Client: The target is a proteinase inhibitor I42 chagasin domain-containing protein from Zymomonas mobilis: MKKMLLFFTFLLPTYCLAAPTEDINVKNNSNFEIKLPSNPTTGFGWMVKTIPDNVILTGMSYKQSDNCNGADGCGGEETLFFKALKKGKGNIILKYGRPFEKIPAKSTIKTVFVK

The starting binder is a nanobody: DVQLVESGGGLVQAGGSLRLSCAASGFNVSDVVVYWGRQAPGKGREWVSDISRDGDKTYYASSVKGRFTISRDNAKNTLYLQMNNLKPEDTALYYCVKMQWGPGDELSLVWGQGTQVTVSS

A model of the two together, with the target as the first chain:
Amino acid sequence: MKKMLLFFTFLLPTYCLAAPTEDINVKNNSNFEIKLPSNPTTGFGWMVKTIPDNVILTGMSYKQSDNCNGADGCGGEETLFFKALKKGKGNIILKYGRPFEKIPAKSTIKTVFVK
Amino acid sequence: DVQLVESGGGLVQAGGSLRLSCAASGFNVSDVVVYWGRQAPGKGREWVSDISRDGDKTYYASSVKGRFTISRDNAKNTLYLQMNNLKPEDTALYYCVKMQWGPGDELSLVWGQGTQVTVSS
Repeated sequence: MKKMLLFFTFLLPTYCLAAPTEDINVKNNSNFEIKLPSNPTTGFGWMVKTIPDNVILTGMSYKQSDNCNGADGCGGEETLFFKALKKGKGNIILKYGRPFEKIPAKSTIKTVFVK
Repeated sequence: DVQLVESGGGLVQAGGSLRLSCAASGFNVSDVVVYWGRQAPGKGREWVSDISRDGDKTYYASSVKGRFTISRDNAKNTLYLQMNNLKPEDTALYYCVKMQWGPGDELSLVWGQGTQVTVSS
């Protein structure tokens, strides 16, 4: 009974979730950036949920896609700027959504190795 | 298979009303972001309205705020757009859009076929 359930589970969820999250390798005392799809004209944006003690957020910018021709709601790319302060490993947890919504549209983890 | 099927469009006089429906299949409308968009002739795609995943908050483009009302029926897996006081500038193909997140945090959009709304003066 348990064997058939495990075979069914292996066929469906594990393969679909196998895509790796990108690791970030940076030198101590250096700047780095994370680029993510975004559409701030609809009120959506990337927010830092968790940041490790050895990294700080220093800024963000947005560039609309070239194909939008200035149209509202078309979207583009958000860049978050960081600085590594201390050697170590940590996770930056980002959420995509609007302020004050209980459930974000997307959450992602970026693992940072500061050497 | 993910599908989004819009209906309820048509020809209407300025000041009139229409109710659009977006029937979803292959996913639950409350589990991901699904929103209304439109494309007027010769113009780019425009976000019109969305509803939060928990259903507590609604959002509108400034051009339609106060005239359009979004709602969602989770039991019917359907998103609605009530359009009142329609104007000629509301003439567009109206479609619902699903956010689809891929590997590496890639965002792609899944569109329905759309339903035409034409507002005559």

How does it sit?

Consultant: All structures and outcomes here are computed rather than measured, with effects judged by comparing modelled interfaces. Numbering is sequential along each chain, not an antibody scheme.

In the binder's CDR3, W101 rests against target P37, W46, Y96 and K106. Binder D105 forms salt bridges with target K106 and K110, hydrogen-bonds to T108 and touches L36. Binder M99 meets target F44 and Y96, and binder L107 meets target P37.

In CDR2, D50 pairs with target R98, Y59 lies against target R98 and E101, and R53 reaches target I103 and P104. CDR1's V33 touches target F44 and A105, and framework W47 touches target T42.

Client: What does the binder mutation Y59→D do?

Consultant: It is predicted to be deleterious, so the start remains the incumbent. The mutant cannot be placed reliably. Aspartate probably sacrifices the ring's packing and hydrogen bond while bringing negative charge near target E101.

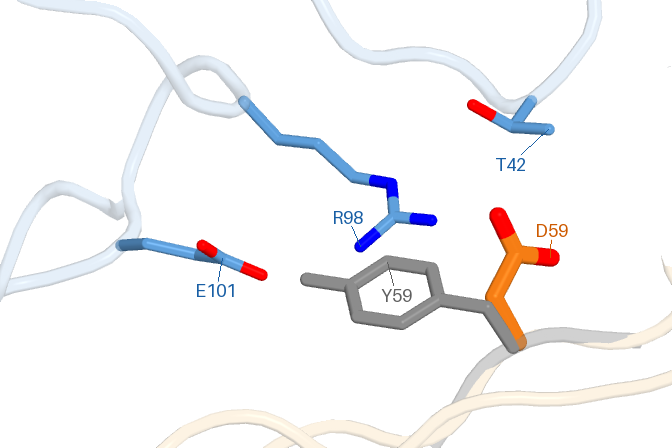
Y59→D laid onto the earlier pose near target T42, R98 and E101, with the old side chain gray, the new orange and target residues blue. Only one of the repeated predictions is pictured each time, with dashes for its possible hydrogen bonds; the description keeps to bonds found in a majority of the models.

Client: And E106→S, in CDR3?

Consultant: This mutant is predicted to bind more tightly and becomes the incumbent. The glutamate has no lasting contact and serine only grazes target P37, so contacts do not explain the gain.

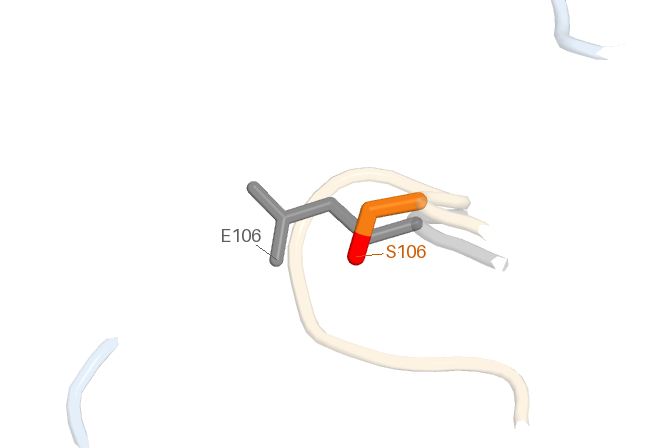
E106→S, with no target residue near enough to draw.

Client: What about Y59→L/D105→E?

Consultant: Predicted binding is much weaker, with no dependable pose. Leucine cannot keep the hydrogen bond to target E101, and glutamate may be too long for the site by target K106 and K110. Either could be responsible.

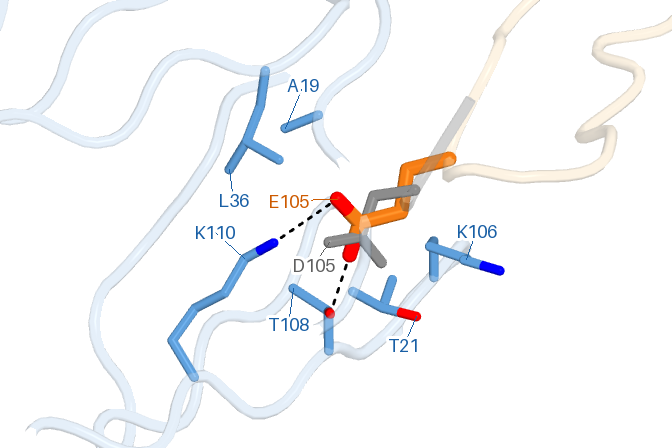
D105→E with target L36, K106, T108 and K110.

Client: How does K57→I/M99→E fare?

Consultant: The pair is predicted to be beneficial, and both carry forward. In CDR2, isoleucine settles against target F100, which lysine only brushes, plausibly a better hydrophobic match. Binder E99 loses methionine's packing and scarcely reaches target Y96. The pose also shifts, and binder V33 leaves target A105, so neither mutation earns separate credit.

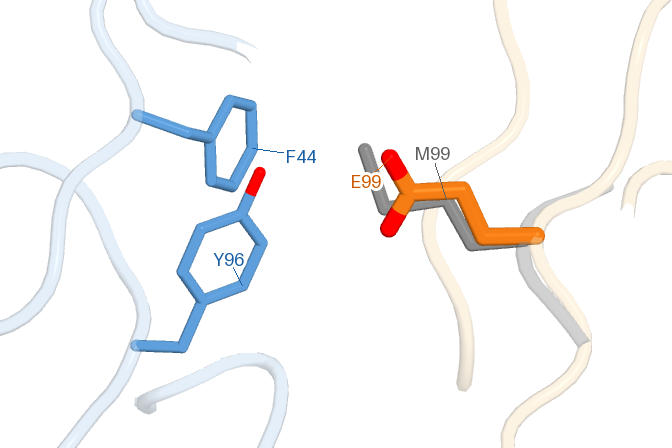
M99→E beside target F44 and Y96.

Client: What happens with D105→T?

Consultant: It is predicted to be strongly deleterious, leaving the binder's placement uncertain. Threonine can hydrogen-bond but has no charge to pair with target K106 and K110, which may explain the loss.

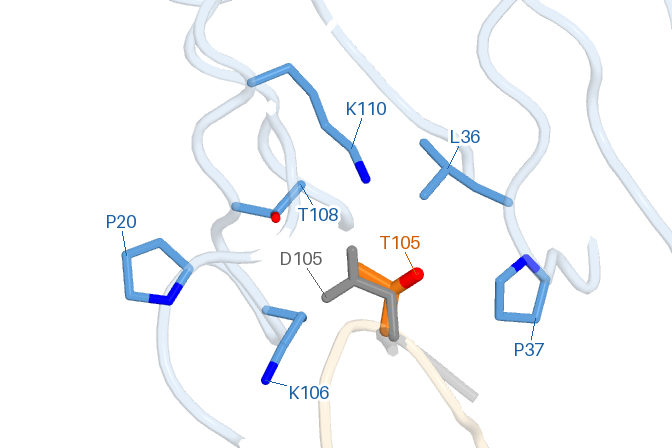
D105→T among target L36, K106, T108 and K110.

Client: And G26→F/D105→H?

Consultant: That mutant is predicted to bind far more weakly, and no reliable pose emerges. G26 in CDR1 has no steady contact, so suspicion falls on losing the aspartate's salt bridges, though the mutations are not separated.

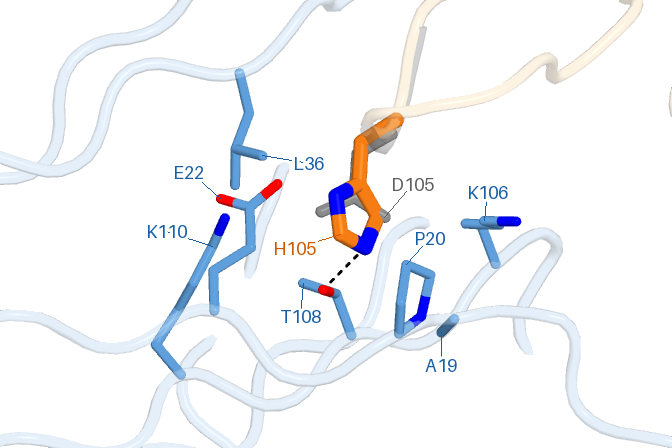
D105→H near target E22, L36, K106, T108 and K110.

Client: What of S52→Y/Y59→E, both in CDR2?

Consultant: Together they are predicted to be highly deleterious, without a trustworthy pose. Both original residues touch target E101. Tyrosine might crowd it and glutamate might repel it, but their shares are unknown.

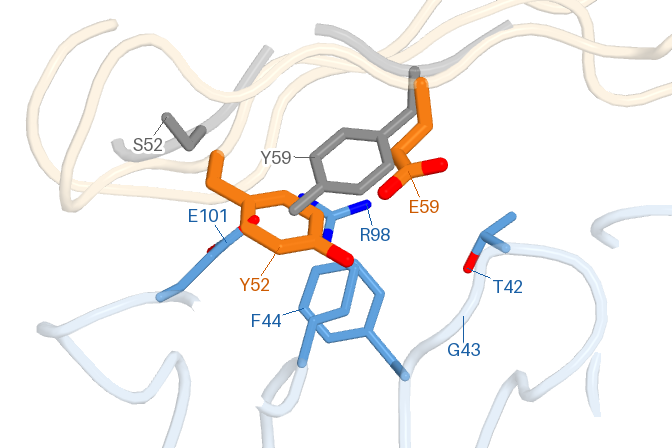
S52→Y/Y59→E laid onto the earlier pose near target T42, F44, R98 and E101.

Client: How about R53→K?

Consultant: It is predicted to be neutral, so arginine stays. In the incumbent, arginine forms a salt bridge with target E101, hydrogen-bonds to the I103 backbone and lies against I103 and A105. Lysine keeps the I103 packing and bonds to the target's P104 backbone, suggesting that the salt bridge adds little.

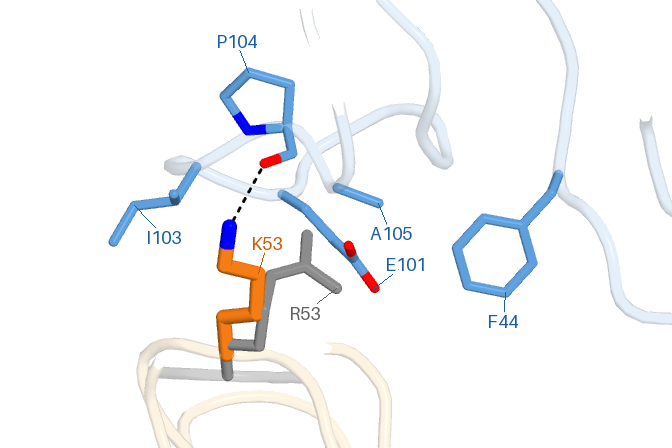
R53→K with target E101, I103, P104 and A105.

Client: And G26→H?

Consultant: Predicted binding is essentially unchanged, and glycine stays. Neither residue holds a target contact. Binder Y59 gains a hydrogen bond to target R98, without evident benefit.

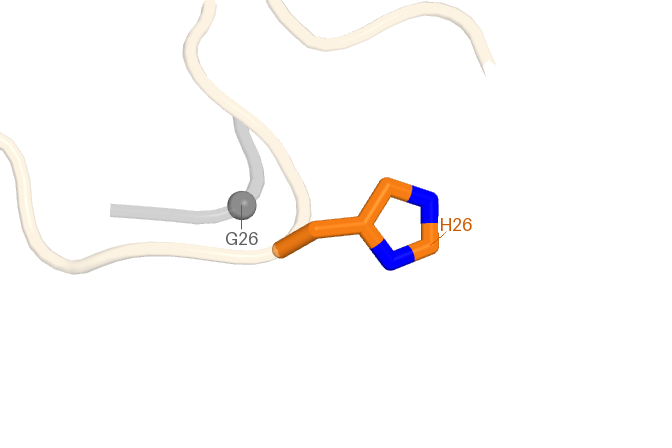
G26→H, with no target residue within drawing range.

Client: What does W101→I do?

Consultant: The mutant is predicted to bind much more weakly and has no credible placement. Tryptophan's broad ring spans target P37, W46, Y96 and K106. Isoleucine is also hydrophobic, but probably too small to cover that surface.

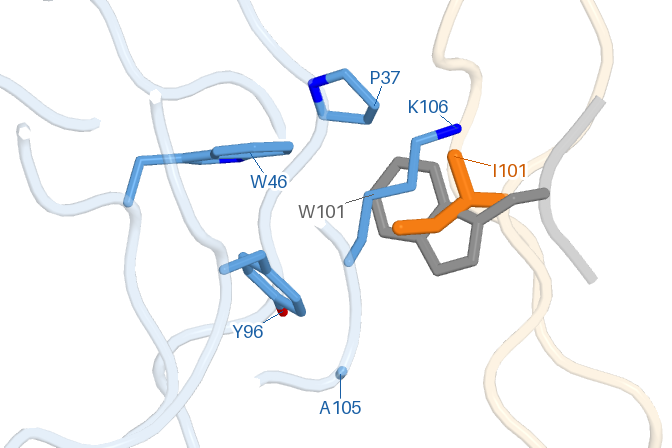
W101→I against target P37, W46, Y96 and K106.

Client: What about V33→F/E99→M?

Consultant: This combination is predicted to be strongly deleterious. Phenylalanine still meets target F44, and methionine regains packing against target Y96, so the contacts offer no clear explanation. The larger ring may fit poorly, or glutamate may matter in some unseen way.

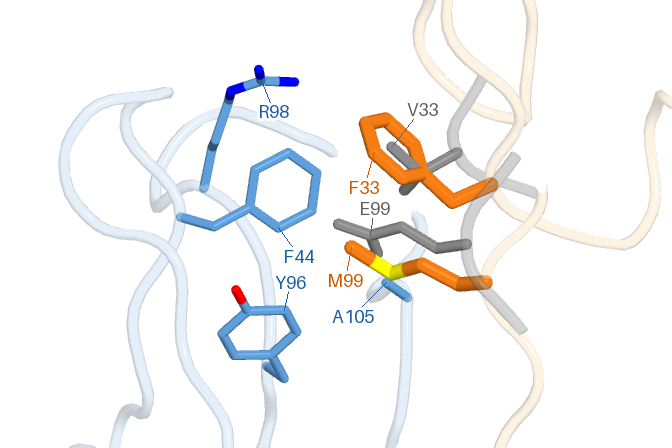
V33→F/E99→M with target F44, Y96, R98 and A105.

Client: And G102→F, in CDR3?

Consultant: Weaker binding is predicted. Glycine makes no stable contact, and phenylalanine merely skims target K106. Perhaps the loop needs glycine's backbone freedom next to binder W101.

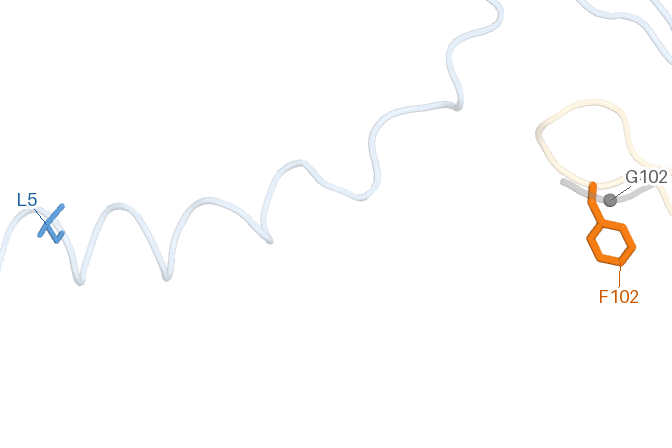
G102→F with target L5.

Client: How does R53→L compare?

Consultant: It is predicted to bind more tightly and takes over as incumbent. Leucine gives up arginine's salt bridge and backbone hydrogen bond but stays against target I103. Binder D54 now also touches I103, and binder I57 reaches target E101. A compact hydrophobic side chain may let CDR2 settle more snugly.

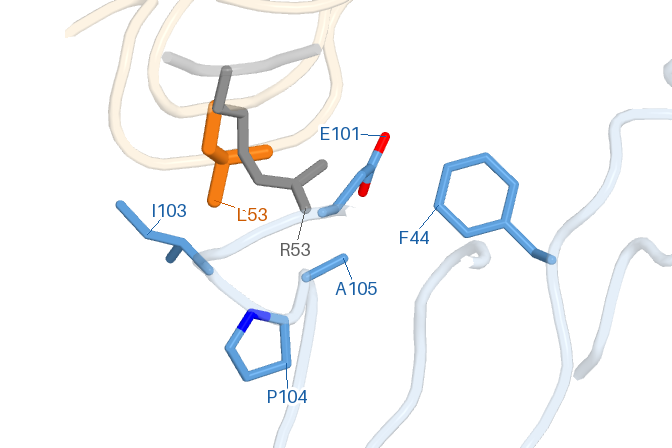
R53→L beside target E101, I103, P104 and A105.

Client: What about L107→P?

Consultant: It is predicted to be severely deleterious. Proline still touches target P37, but binder W101 loses that residue, binder W47 loses target G73, and binder I57 loses target F100. Proline's constrained backbone may distort CDR3 and unsettle the wider interface.

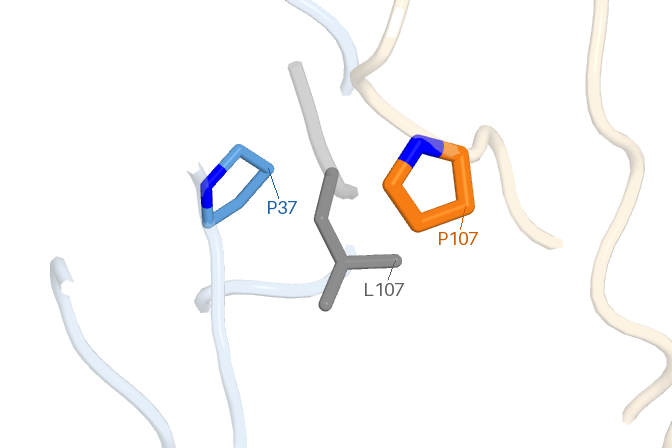
L107→P next to target P37.

Client: And V33→L/I57→K?

Consultant: This mutant is predicted to bind more weakly. Leucine retains target F44, while lysine retains target F100 but loses E101. Binder W47 also parts from target G73. Either mutation could be disturbing the fit.

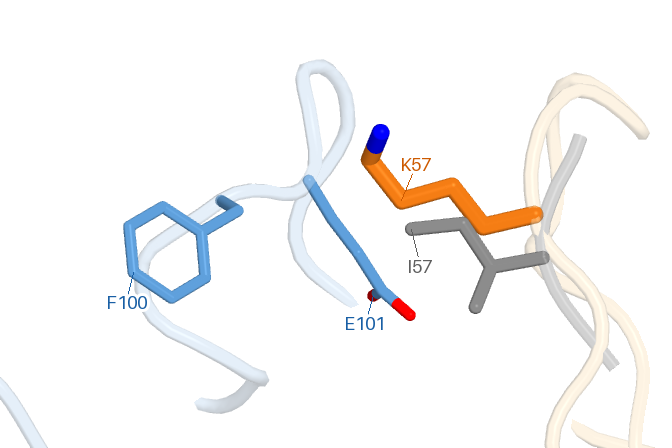
I57→K with target F100 and E101.

Client: What happens with D105→Y?

Consultant: Much weaker binding is predicted, with no settled pose. Although aspartate sits near the like charge of target E22, it bridges target K106 and K110, which a bulky neutral ring presumably cannot make up for.

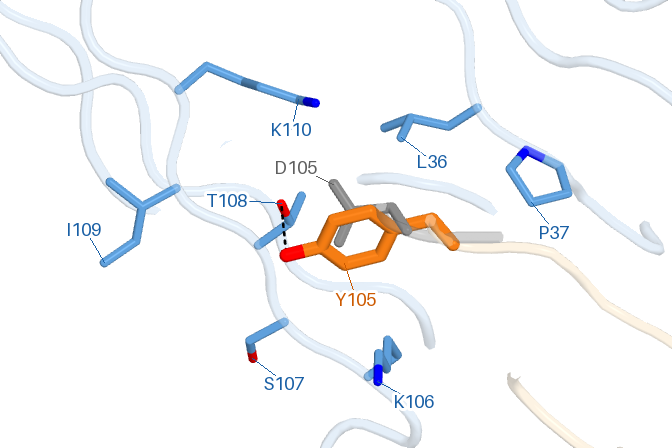
D105→Y among target L36, K106, T108 and K110.

Client: And D105→S?

Consultant: It too is predicted to be strongly deleterious. Serine keeps the hydrogen bond to target T108 but loses the salt bridges and packing, while binder W47 and I57 lose contacts elsewhere. The hydrogen bond alone appears insufficient.

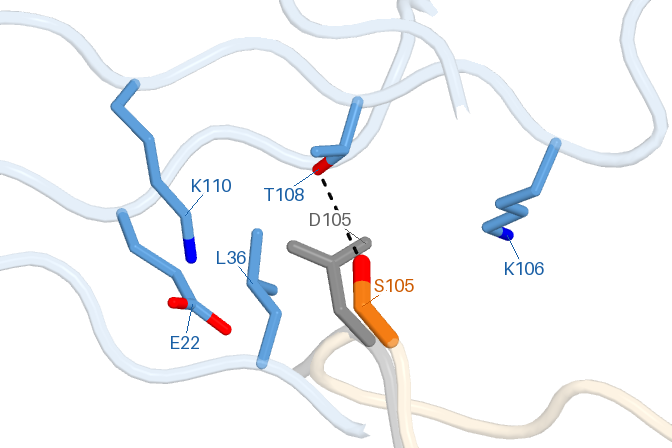
D105→S with target E22, L36, K106, T108 and K110.

Client: What does G104→D do in CDR3?

Consultant: It is predicted to be neutral, and the incumbent stands. Glycine's faint touch on target E22 disappears, and aspartate finds no steady partner. Binder D105 is no longer close to E22, with no apparent net gain.

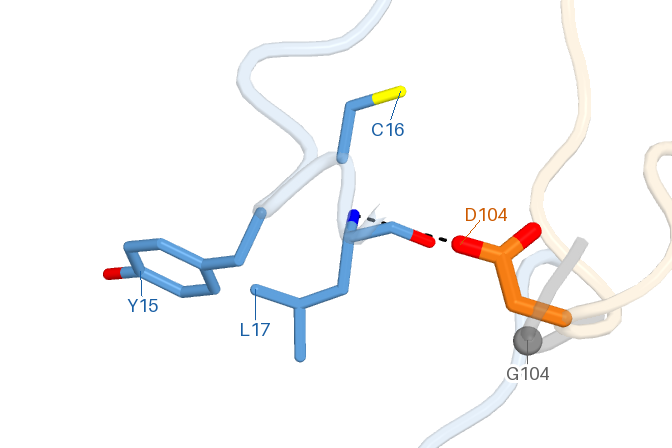
G104→D, with the old binder laid onto the new pose, near target Y15, C16 and L17.

Client: Which design comes out best overall?

Consultant: The one carrying R53→L/K57→I/M99→E/E106→S: DVQLVESGGGLVQAGGSLRLSCAASGFNVSDVVVYWGRQAPGKGREWVSDISLDGDITYYASSVKGRFTISRDNAKNTLYLQMNNLKPEDTALYYCVKEQWGPGDSLSLVWGQGTQVTVSS

It is predicted to bind far more tightly than the start, with moderate confidence in the modelled interface.

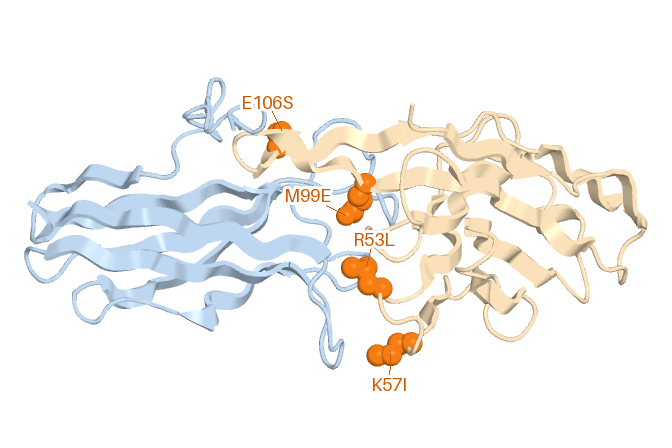
The whole final complex, with the target pale blue, the binder pale orange and side chains that differ from the start as orange spheres.

Client: So what does this target want from a binder?

Consultant: In CDR3, the predictions favor aspartate at 105 to engage target K106, K110 and T108, and a broad aromatic at 101 against target P37, W46 and Y96. They also favor keeping glycine at 102 and leucine at 107.

In CDR2, they favor tyrosine at 59 against target R98 and E101, and leucine at 53 against target I103. Binder D50 and D56 supply salt bridges to target R98 and K102, though neither is varied. Binder I57 on target F100, binder V33 on target F44, and binder E99 are supported only by paired mutations. Serine is preferred to glutamate at binder 106, for unclear reasons.

On the binder, the predictions argue against uncharged residues at 105, a smaller aliphatic at 101, acids at 59, bulk at 102 and proline at 107.